# A helical minibinder on the loops of a GAF domain

The starting design was a helical minibinder of 94 residues, resting its first and third helices against a loop-rich patch of a bacterial GAF domain-containing protein.

Target sequence: MPDSLLPAVQTALHKDVAPAAAFNAVLQLVGEYLRADRCFLYVRDPAAGRGRIAFCWRHTAAIPDPRHDWQDDTTDLPRQDPLFRAALAARPSVYVEDVETAPPTVLNRAFEHETFGHRALIHAHITENGQLWGILQPCLFGVPRVWMPAEHAAVESVLPLLLPVVQQYMHTVSTQAGAV

Starting binder: DPDEEEVAAEGPELQRNRGKGAIYERIGRERGDPEMVRLAERFAELRRESIDEGVRQARDEDATPEERARQRELRRALMRALRETLAALERRAR

Predicted structure:
Amino acid sequence: MPDSLLPAVQTALHKDVAPAAAFNAVLQLVGEYLRADRCFLYVRDPAAGRGRIAFCWRHTAAIPDPRHDWQDDTTDLPRQDPLFRAALAARPSVYVEDVETAPPTVLNRAFEHETFGHRALIHAHITENGQLWGILQPCLFGVPRVWMPAEHAAVESVLPLLLPVVQQYMHTVSTQAGAV
Amino acid sequence: DPDEEEVAAEGPELQRNRGKGAIYERIGRERGDPEMVRLAERFAELRRESIDEGVRQARDEDATPEERARQRELRRALMRALRETLAALERRAR
């Protein structure tokens, strides 16, 4: 079951599937593969410096849905959120085993508690040419998690497949919204 | 399933309350009101506990009917305390 994430994701991202439906399918596949509680996708237009958590899979409705409206990343968010700052800098994905013990150089514990509530997470960066297009974020509540090498490899293999679909989606929504 | 419906209703309430602890804590510090700060911190703790308990219970797919009844009462107690703390914050902020 968990051994075949990449082929299932490739199928879900088939060109005849609308990006929104494809994202929802991929989030479920990743969430189930990792046995996560929640998996969301933050999408971003690097030219505009705007993004949102637009898609979210939750194992159960008890889990908070963090989706929100479009936000500029020139606001207070990069100052409060070292994980988001790492993503904006197109640094490698961050694998957080335990929010309660992570160094303050990695994350802001108070911010994570108030904003997301997760205990363990992967902050996976979808980047191209030094620019952030999205963040794939599976997580767990209430328990820490050691992210195994196979889980690292699986998540990292999905990011390049998501990149062009995120770009297509952002082009579509920017055109409809009359973005500058 | 009534337990699933009750849990589903709690999630949206908890989401609507995201960030209120930090807001009231900031207001309390600006006013020099340590009781408001204490209530704000308590509110944030109760919200986190409510989310964690809901997730823990969702993972417990083999719970007996008696265990589910106890789980339901625990969620209700946490949500009640959360609502009471928010009401106290709102009253004090007026």

All structures and binding effects described here came from a structure prediction model, not from experiments.

On helix 1, Val7 lay against target Ala62, and Gln15 against target Pro64 and Asp65, hydrogen bonding to the latter's backbone. Arg18, in the following loop, met target Thr115. On helix 3, Ile51 and Val55 together covered target Ile63, Pro64 and Phe141, Ala58 touched target Thr60, and Arg59 formed a salt bridge with target Asp37.

Each variant was compared with the parent sequence, meaning the best design up to that point. Residues belong to the binder unless marked as the target's.

## Helix 3 and its neighbours

The first swap was alanine 44 to lysine, where helix 3 only grazed target Glu114. The variant scored far above the starting design and became the parent sequence. Lys44 also made only marginal contact with that glutamate. Attraction between opposite charges may have helped, but the contacts alone did not explain so large a gain.

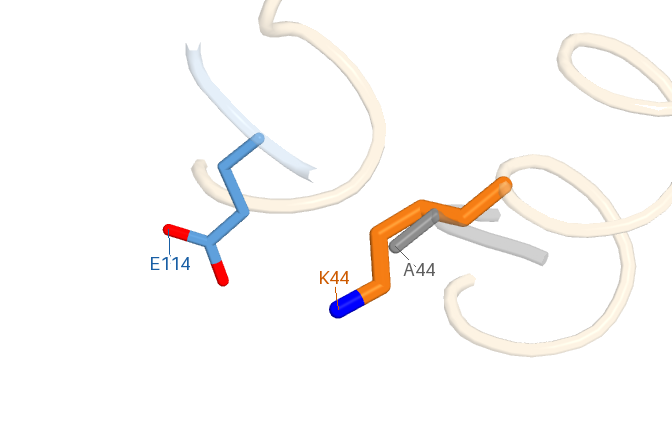
Alanine 44 to lysine beside target Glu114, with the old side chain gray, the new one orange and target residues blue. The close-ups each come from a single predicted structure, whose polar contacts are dashed; some don't hold up in repeat predictions, and the text doesn't count them.

Isoleucine 51 to methionine changed a side chain seated on target Pro64 and Phe141. It was predicted to weaken binding and was dropped. Methionine kept both partners and reached target Gly117, while Arg48 gained a hydrogen bond to target His113. However, Gln15 lost its hydrogen bond and Asp52 left target Gly142. The branched, less flexible isoleucine may have seated the surrounding interface better.

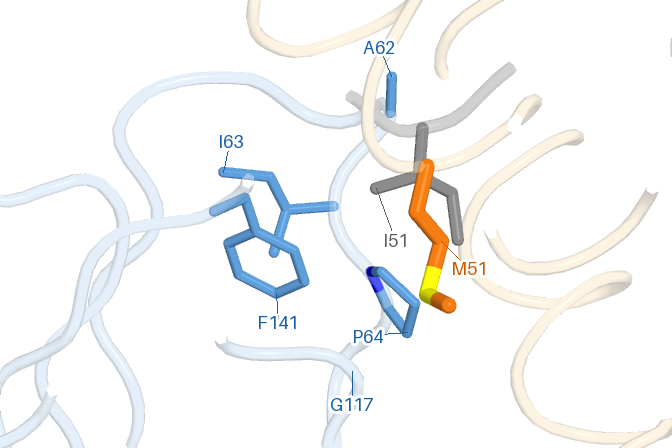
Isoleucine 51 to methionine among target Pro64, Gly117 and Phe141.

Arginine 59 to leucine replaced the salt-bridge partner of target Asp37. This variant scored far below the parent sequence. Leucine rested on target His59 and the binder shifted, gaining contacts with target His113 and Glu114 but losing others with target Asp65 and Gly142. The charge pair, which leucine cannot form, probably anchored this end of the helix.

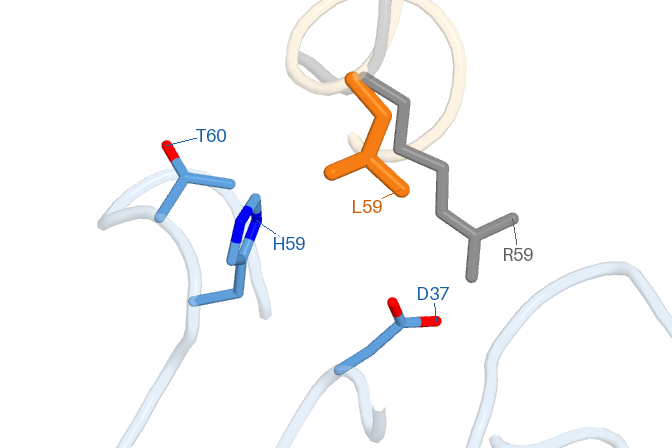
Arginine 59 to leucine near target Asp37, His59 and Thr60, with the old binder laid onto the new pose.

One variant combined glycine 11 to methionine, isoleucine 51 to valine and alanine 77 to arginine. Gly11 on helix 1 had skimmed target Ala61 and Ala62, Ile51 had covered target Pro64 and Phe141, and Ala77 on helix 4 had no stable partner. The combination was predicted to be very harmful, and the binder could no longer be placed reliably. Crowding at position 11 or reduced packing at 51 was plausible, but the effects could not be separated.

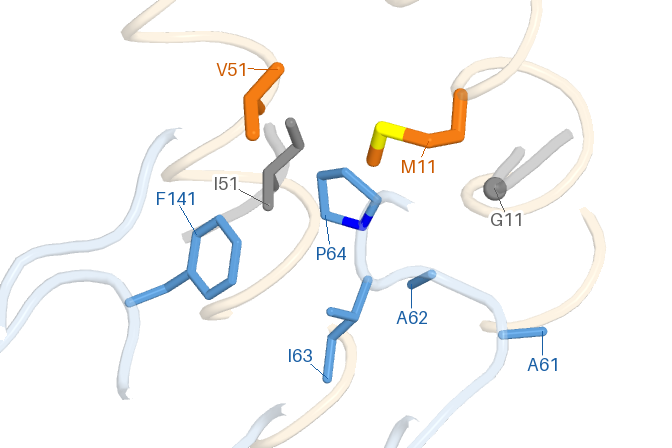
Isoleucine 51 to valine and glycine 11 to methionine, with target Ala61 through Pro64 and Phe141.

Glycine 54 to alanine added a methyl group where helix 3 brushed target Ala62. The swap was predicted to be helpful and joined Lys44 in the parent sequence. Contact stayed just as light, so the likely benefit was internal: alanine favors a helix more than glycine does, while needing little extra room.

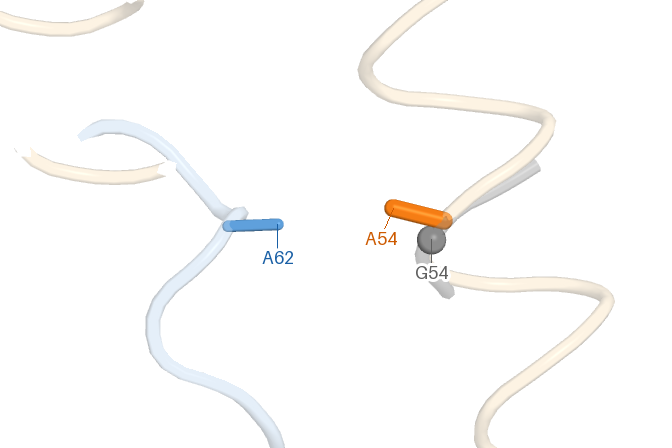
Glycine 54 to alanine opposite target Ala62.

## The binder's first loop and the helices facing target Ala62

Arginine 18 to alanine shortened a loop residue that by then hydrogen bonded to the backbone of target Asp65. It was predicted to be harmless but no improvement, and Arg18 stayed. Alanine grazed target Glu114 and Thr115, Gly19 made a backbone-to-backbone hydrogen bond with target Glu114, and Val7 regained target Ala62. These contacts may have offset the lost bond.

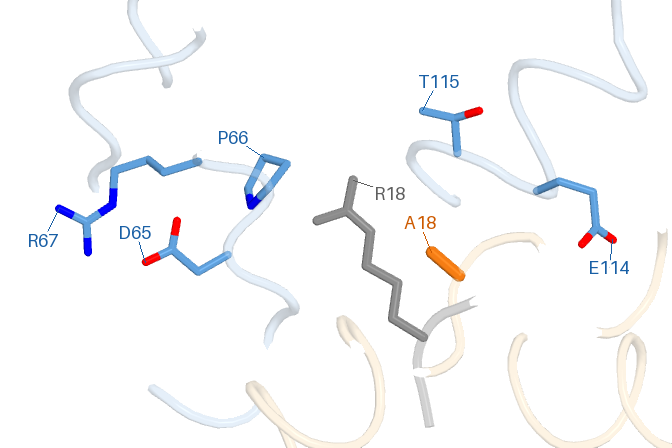
Arginine 18 to alanine near target Asp65, Glu114 and Thr115.

Alanine 54 to leucine enlarged the side chain that lightly touched target Ala62. The variant scored below the parent sequence. Leucine pressed against that alanine, and hydrogen bonds appeared from Gly19 to target Glu114 and from Arg59 to the backbone of target Phe141, but Gln15 came off target Asp65. The extra bulk may have disturbed the neighbouring fit; more contacts did not make a better design.

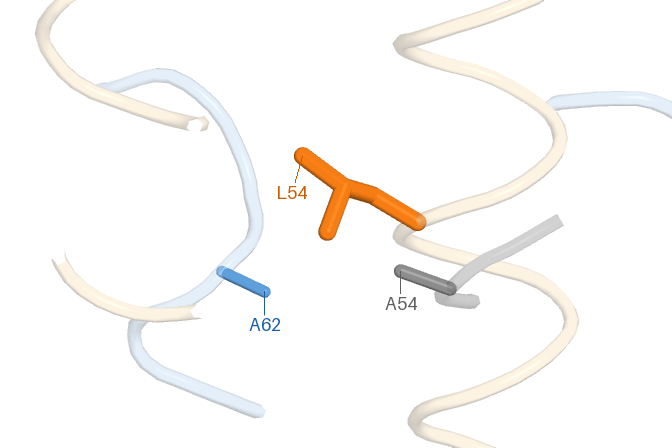
Alanine 54 to leucine beside target Ala62.

Arginine 18 to leucine, aspartate 52 to glutamate and valine 55 to aspartate came together. Arg18 had bonded to the backbone of target Asp65, Asp52 had rested on target Gly142, and Val55 on target Asp37, Ile63 and Phe141. The set was predicted to weaken binding greatly, and no trustworthy arrangement emerged. A carboxylate at 55 would face both hydrophobic groups and a like charge, a plausible cause that this variant did not isolate.

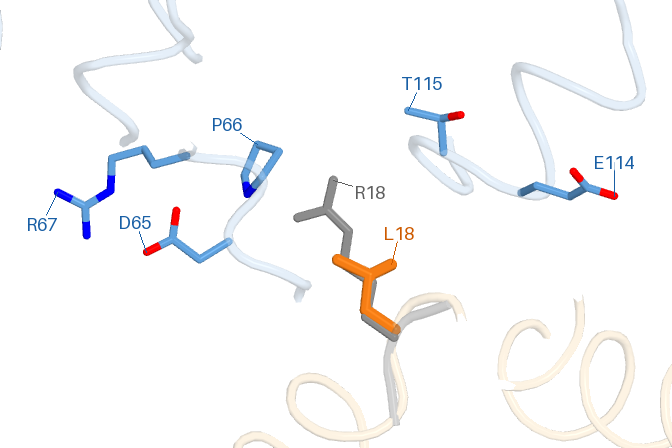
Arginine 18 to leucine near target Asp65, Glu114 and Thr115, with the variant laid onto the earlier design's pose.

Glycine 11 to leucine introduced a side chain where helix 1 skimmed target Ala61 and Ala62. It scored far below the parent sequence. Leucine reached target Pro64, and gains elsewhere included a salt bridge from Arg47 to target Glu114, but Gln15 lost its packing on target Asp65. Glycine probably allowed a close approach to the target loop that a large side chain obstructed.

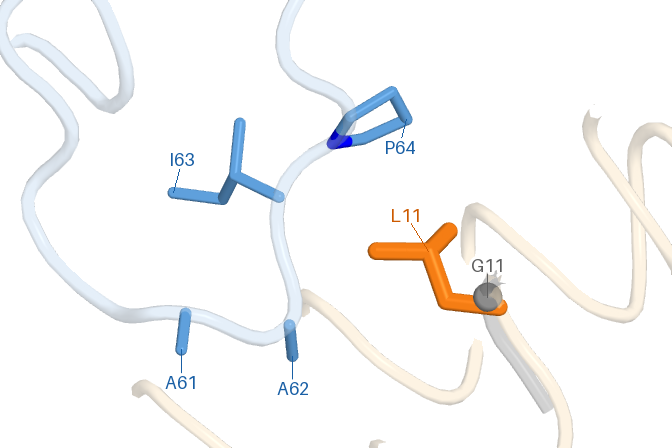
Glycine 11 to leucine beside target Ala61 through Pro64, with the old binder laid onto the new pose.

## The periphery and the centre

Aspartate 62 to asparagine removed a charge from a binder loop position with no lasting target contact. The variant scored about level with the parent sequence and was not kept. Asparagine found no partner either, suggesting that this charge mattered little.

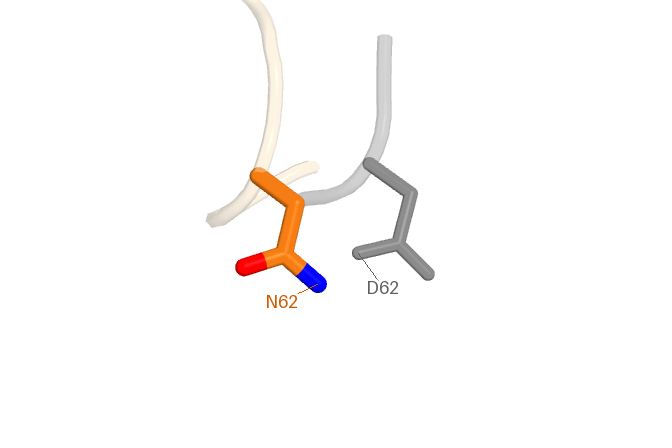
Binder aspartate 62 to asparagine, with no target residue close enough to draw.

Glutamate 10 to asparagine removed a charge from helix 1, also at a position without a regular partner. It was predicted to strengthen binding and was carried forward. Asn10 made no consistent contact itself, but Val7 settled on target Ala62 and Lys44 on target Glu114. The benefit therefore seemed indirect, perhaps a small adjustment in seating.

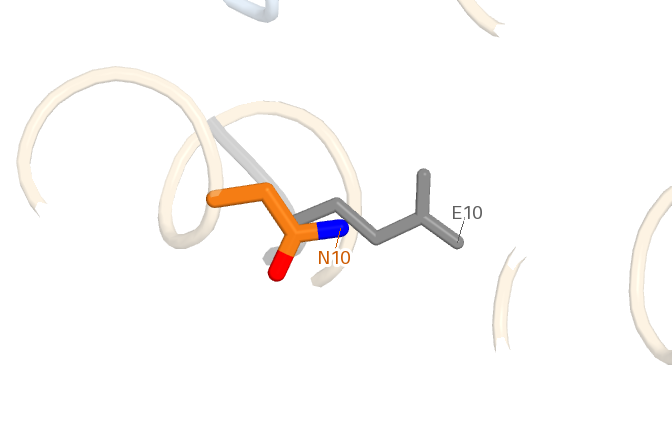
Glutamate 10 to asparagine, with no target residue within drawing range.

Another variant joined glycine 11 to tryptophan, alanine 54 to isoleucine and valine 55 to tyrosine. Gly11 had brushed target Ala61, Ala62 and Pro64, Ala54 had grazed target Ala62, and Val55 had sat against target Asp37, Ile63 and Phe141. Together the swaps were predicted to be very harmful, leaving the binder's placement uncertain. All three added bulk near the same target loop, so crowding was likely, although no single swap could be blamed.

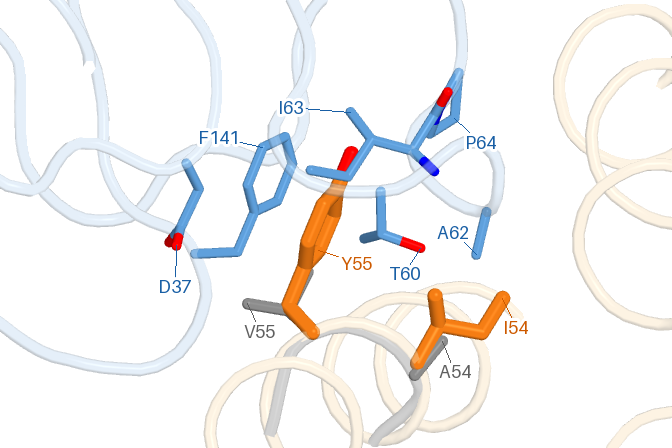
Valine 55 to tyrosine and alanine 54 to isoleucine near target Asp37, Ala62, Ile63 and Phe141, with the variant laid onto the earlier design's pose.

Arginine 59 to phenylalanine exchanged a residue that now paired with target Asp37, hydrogen bonded to the backbones of target Arg35 and Ala36, and leaned on target His59. The variant scored far below the parent sequence and gave no dependable pose. Like leucine, phenylalanine offers neither positive charge nor side-chain hydrogen bond donors, which probably explained both results.

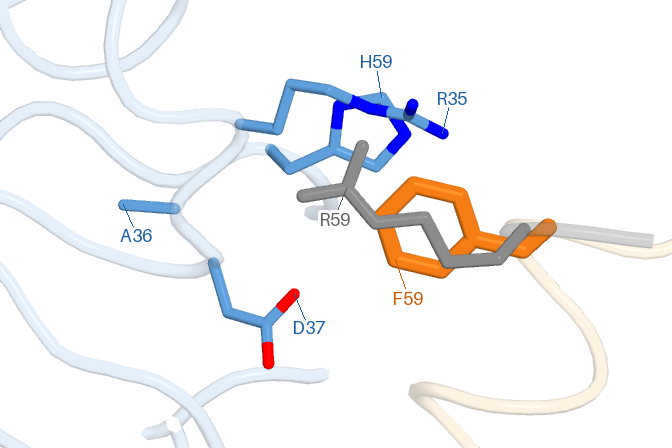
Arginine 59 to phenylalanine with target Arg35, Ala36, Asp37 and His59.

## Helix 1 and the supporting helices

Valine 7 to isoleucine, leucine 14 to valine and arginine 18 to glutamate were tested together. Val7 had rested on target Ala62, Leu14 had skimmed target Ala62 and Pro64, and Arg18 had lain on target Thr115. The set was predicted to be harmful and was discarded. Ile7 kept its partner, Val14 lost steady contact, and Glu18 only brushed target Thr115. Lys44 stopped packing against target Glu114, and Asp52 lost a hydrogen bond to the backbone of target Gly142. Shorter reach at 14 or repulsion between Glu18 and target Glu114 may have contributed.

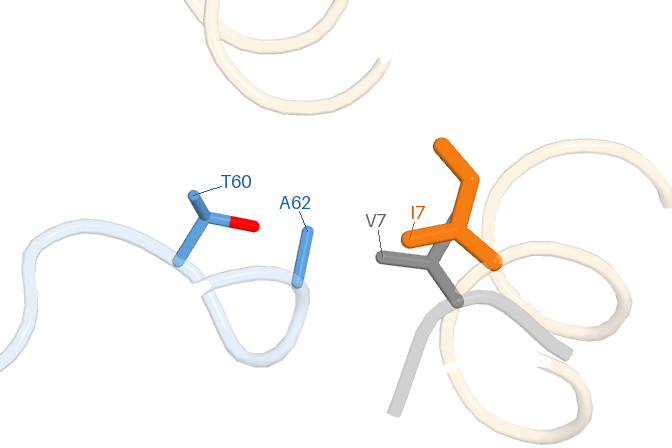
Valine 7 to isoleucine beside target Thr60 and Ala62.

Glycine 28 to alanine on helix 2 accompanied methionine 79 to phenylalanine and arginine 91 to alanine on helix 4. None of the old residues had steadily touched the target. The variant scored above the parent sequence and replaced it. The new residues also stayed off the interface, yet Asn10 now met target Ala62 and Leu14 settled on target Pro64. A firmer helical bundle may have positioned helix 1 better, though the credit belonged to the set.

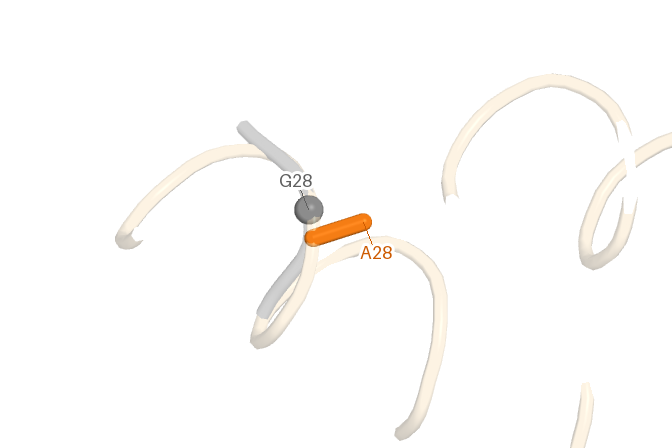
Glycine 28 to alanine, with no target residue near enough to show.

Glycine 11 to phenylalanine altered a residue whose backbone now hydrogen bonded to that of target Ala61. The swap was predicted to weaken binding sharply and was rejected. The ring lay across target Ile63, Pro64 and Asp65, while Asn10 lost target Ala62, and Leu14 and Gln15 both lost target Pro64. As with leucine, the side chain apparently made its own contacts at its neighbours' expense.

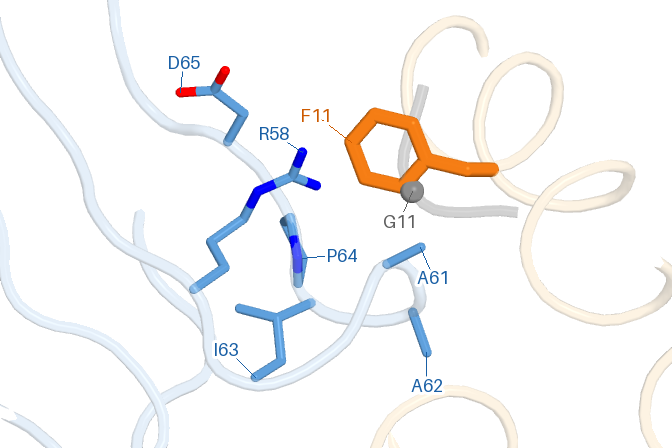
Glycine 11 to phenylalanine beside target Ala61 through Asp65.

## The whole interface

The best design carried Asn10, Ala28, Lys44, Ala54, Phe79 and Ala91. It scored far above the start, with a confidently predicted interface.

Final binder: DPDEEEVAANGPELQRNRGKGAIYERIARERGDPEMVRLAERFKELRRESIDEAVRQARDEDATPEERARQRELRRALFRALRETLAALEARAR

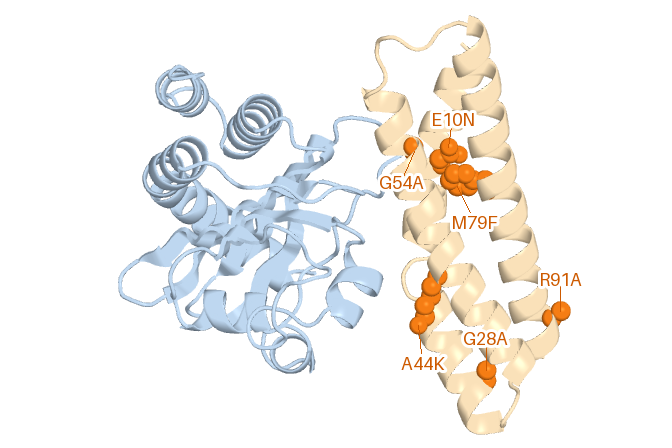
The final complex, with the target pale blue, the binder pale orange and side chains that differ from the start as orange spheres.

The predictions favored a hydrophobic centre flanked by positive charges. Branched Ile51 and Val55 covered target Ile63, Pro64 and Phe141, with Asp52 bonding to the backbone of target Gly142. Arg59 engaged target Asp37 and nearby backbone, while Lys44 ultimately formed a salt bridge with target Glu114. Along the target loop, the predictions preferred glycine at 11 and alanine at 54, leaving Val7, Asn10, Leu14 and Gln15 to supply the packing. Arg18 tolerated alanine, and some swaps outside the interface helped.

The changes to avoid, by these predictions, were bulky residues at 11 or 54, hydrophobic replacements for Arg59, and methionine at 51. Aspartate or tyrosine at 55 was also suspect, although each was tested only alongside other swaps.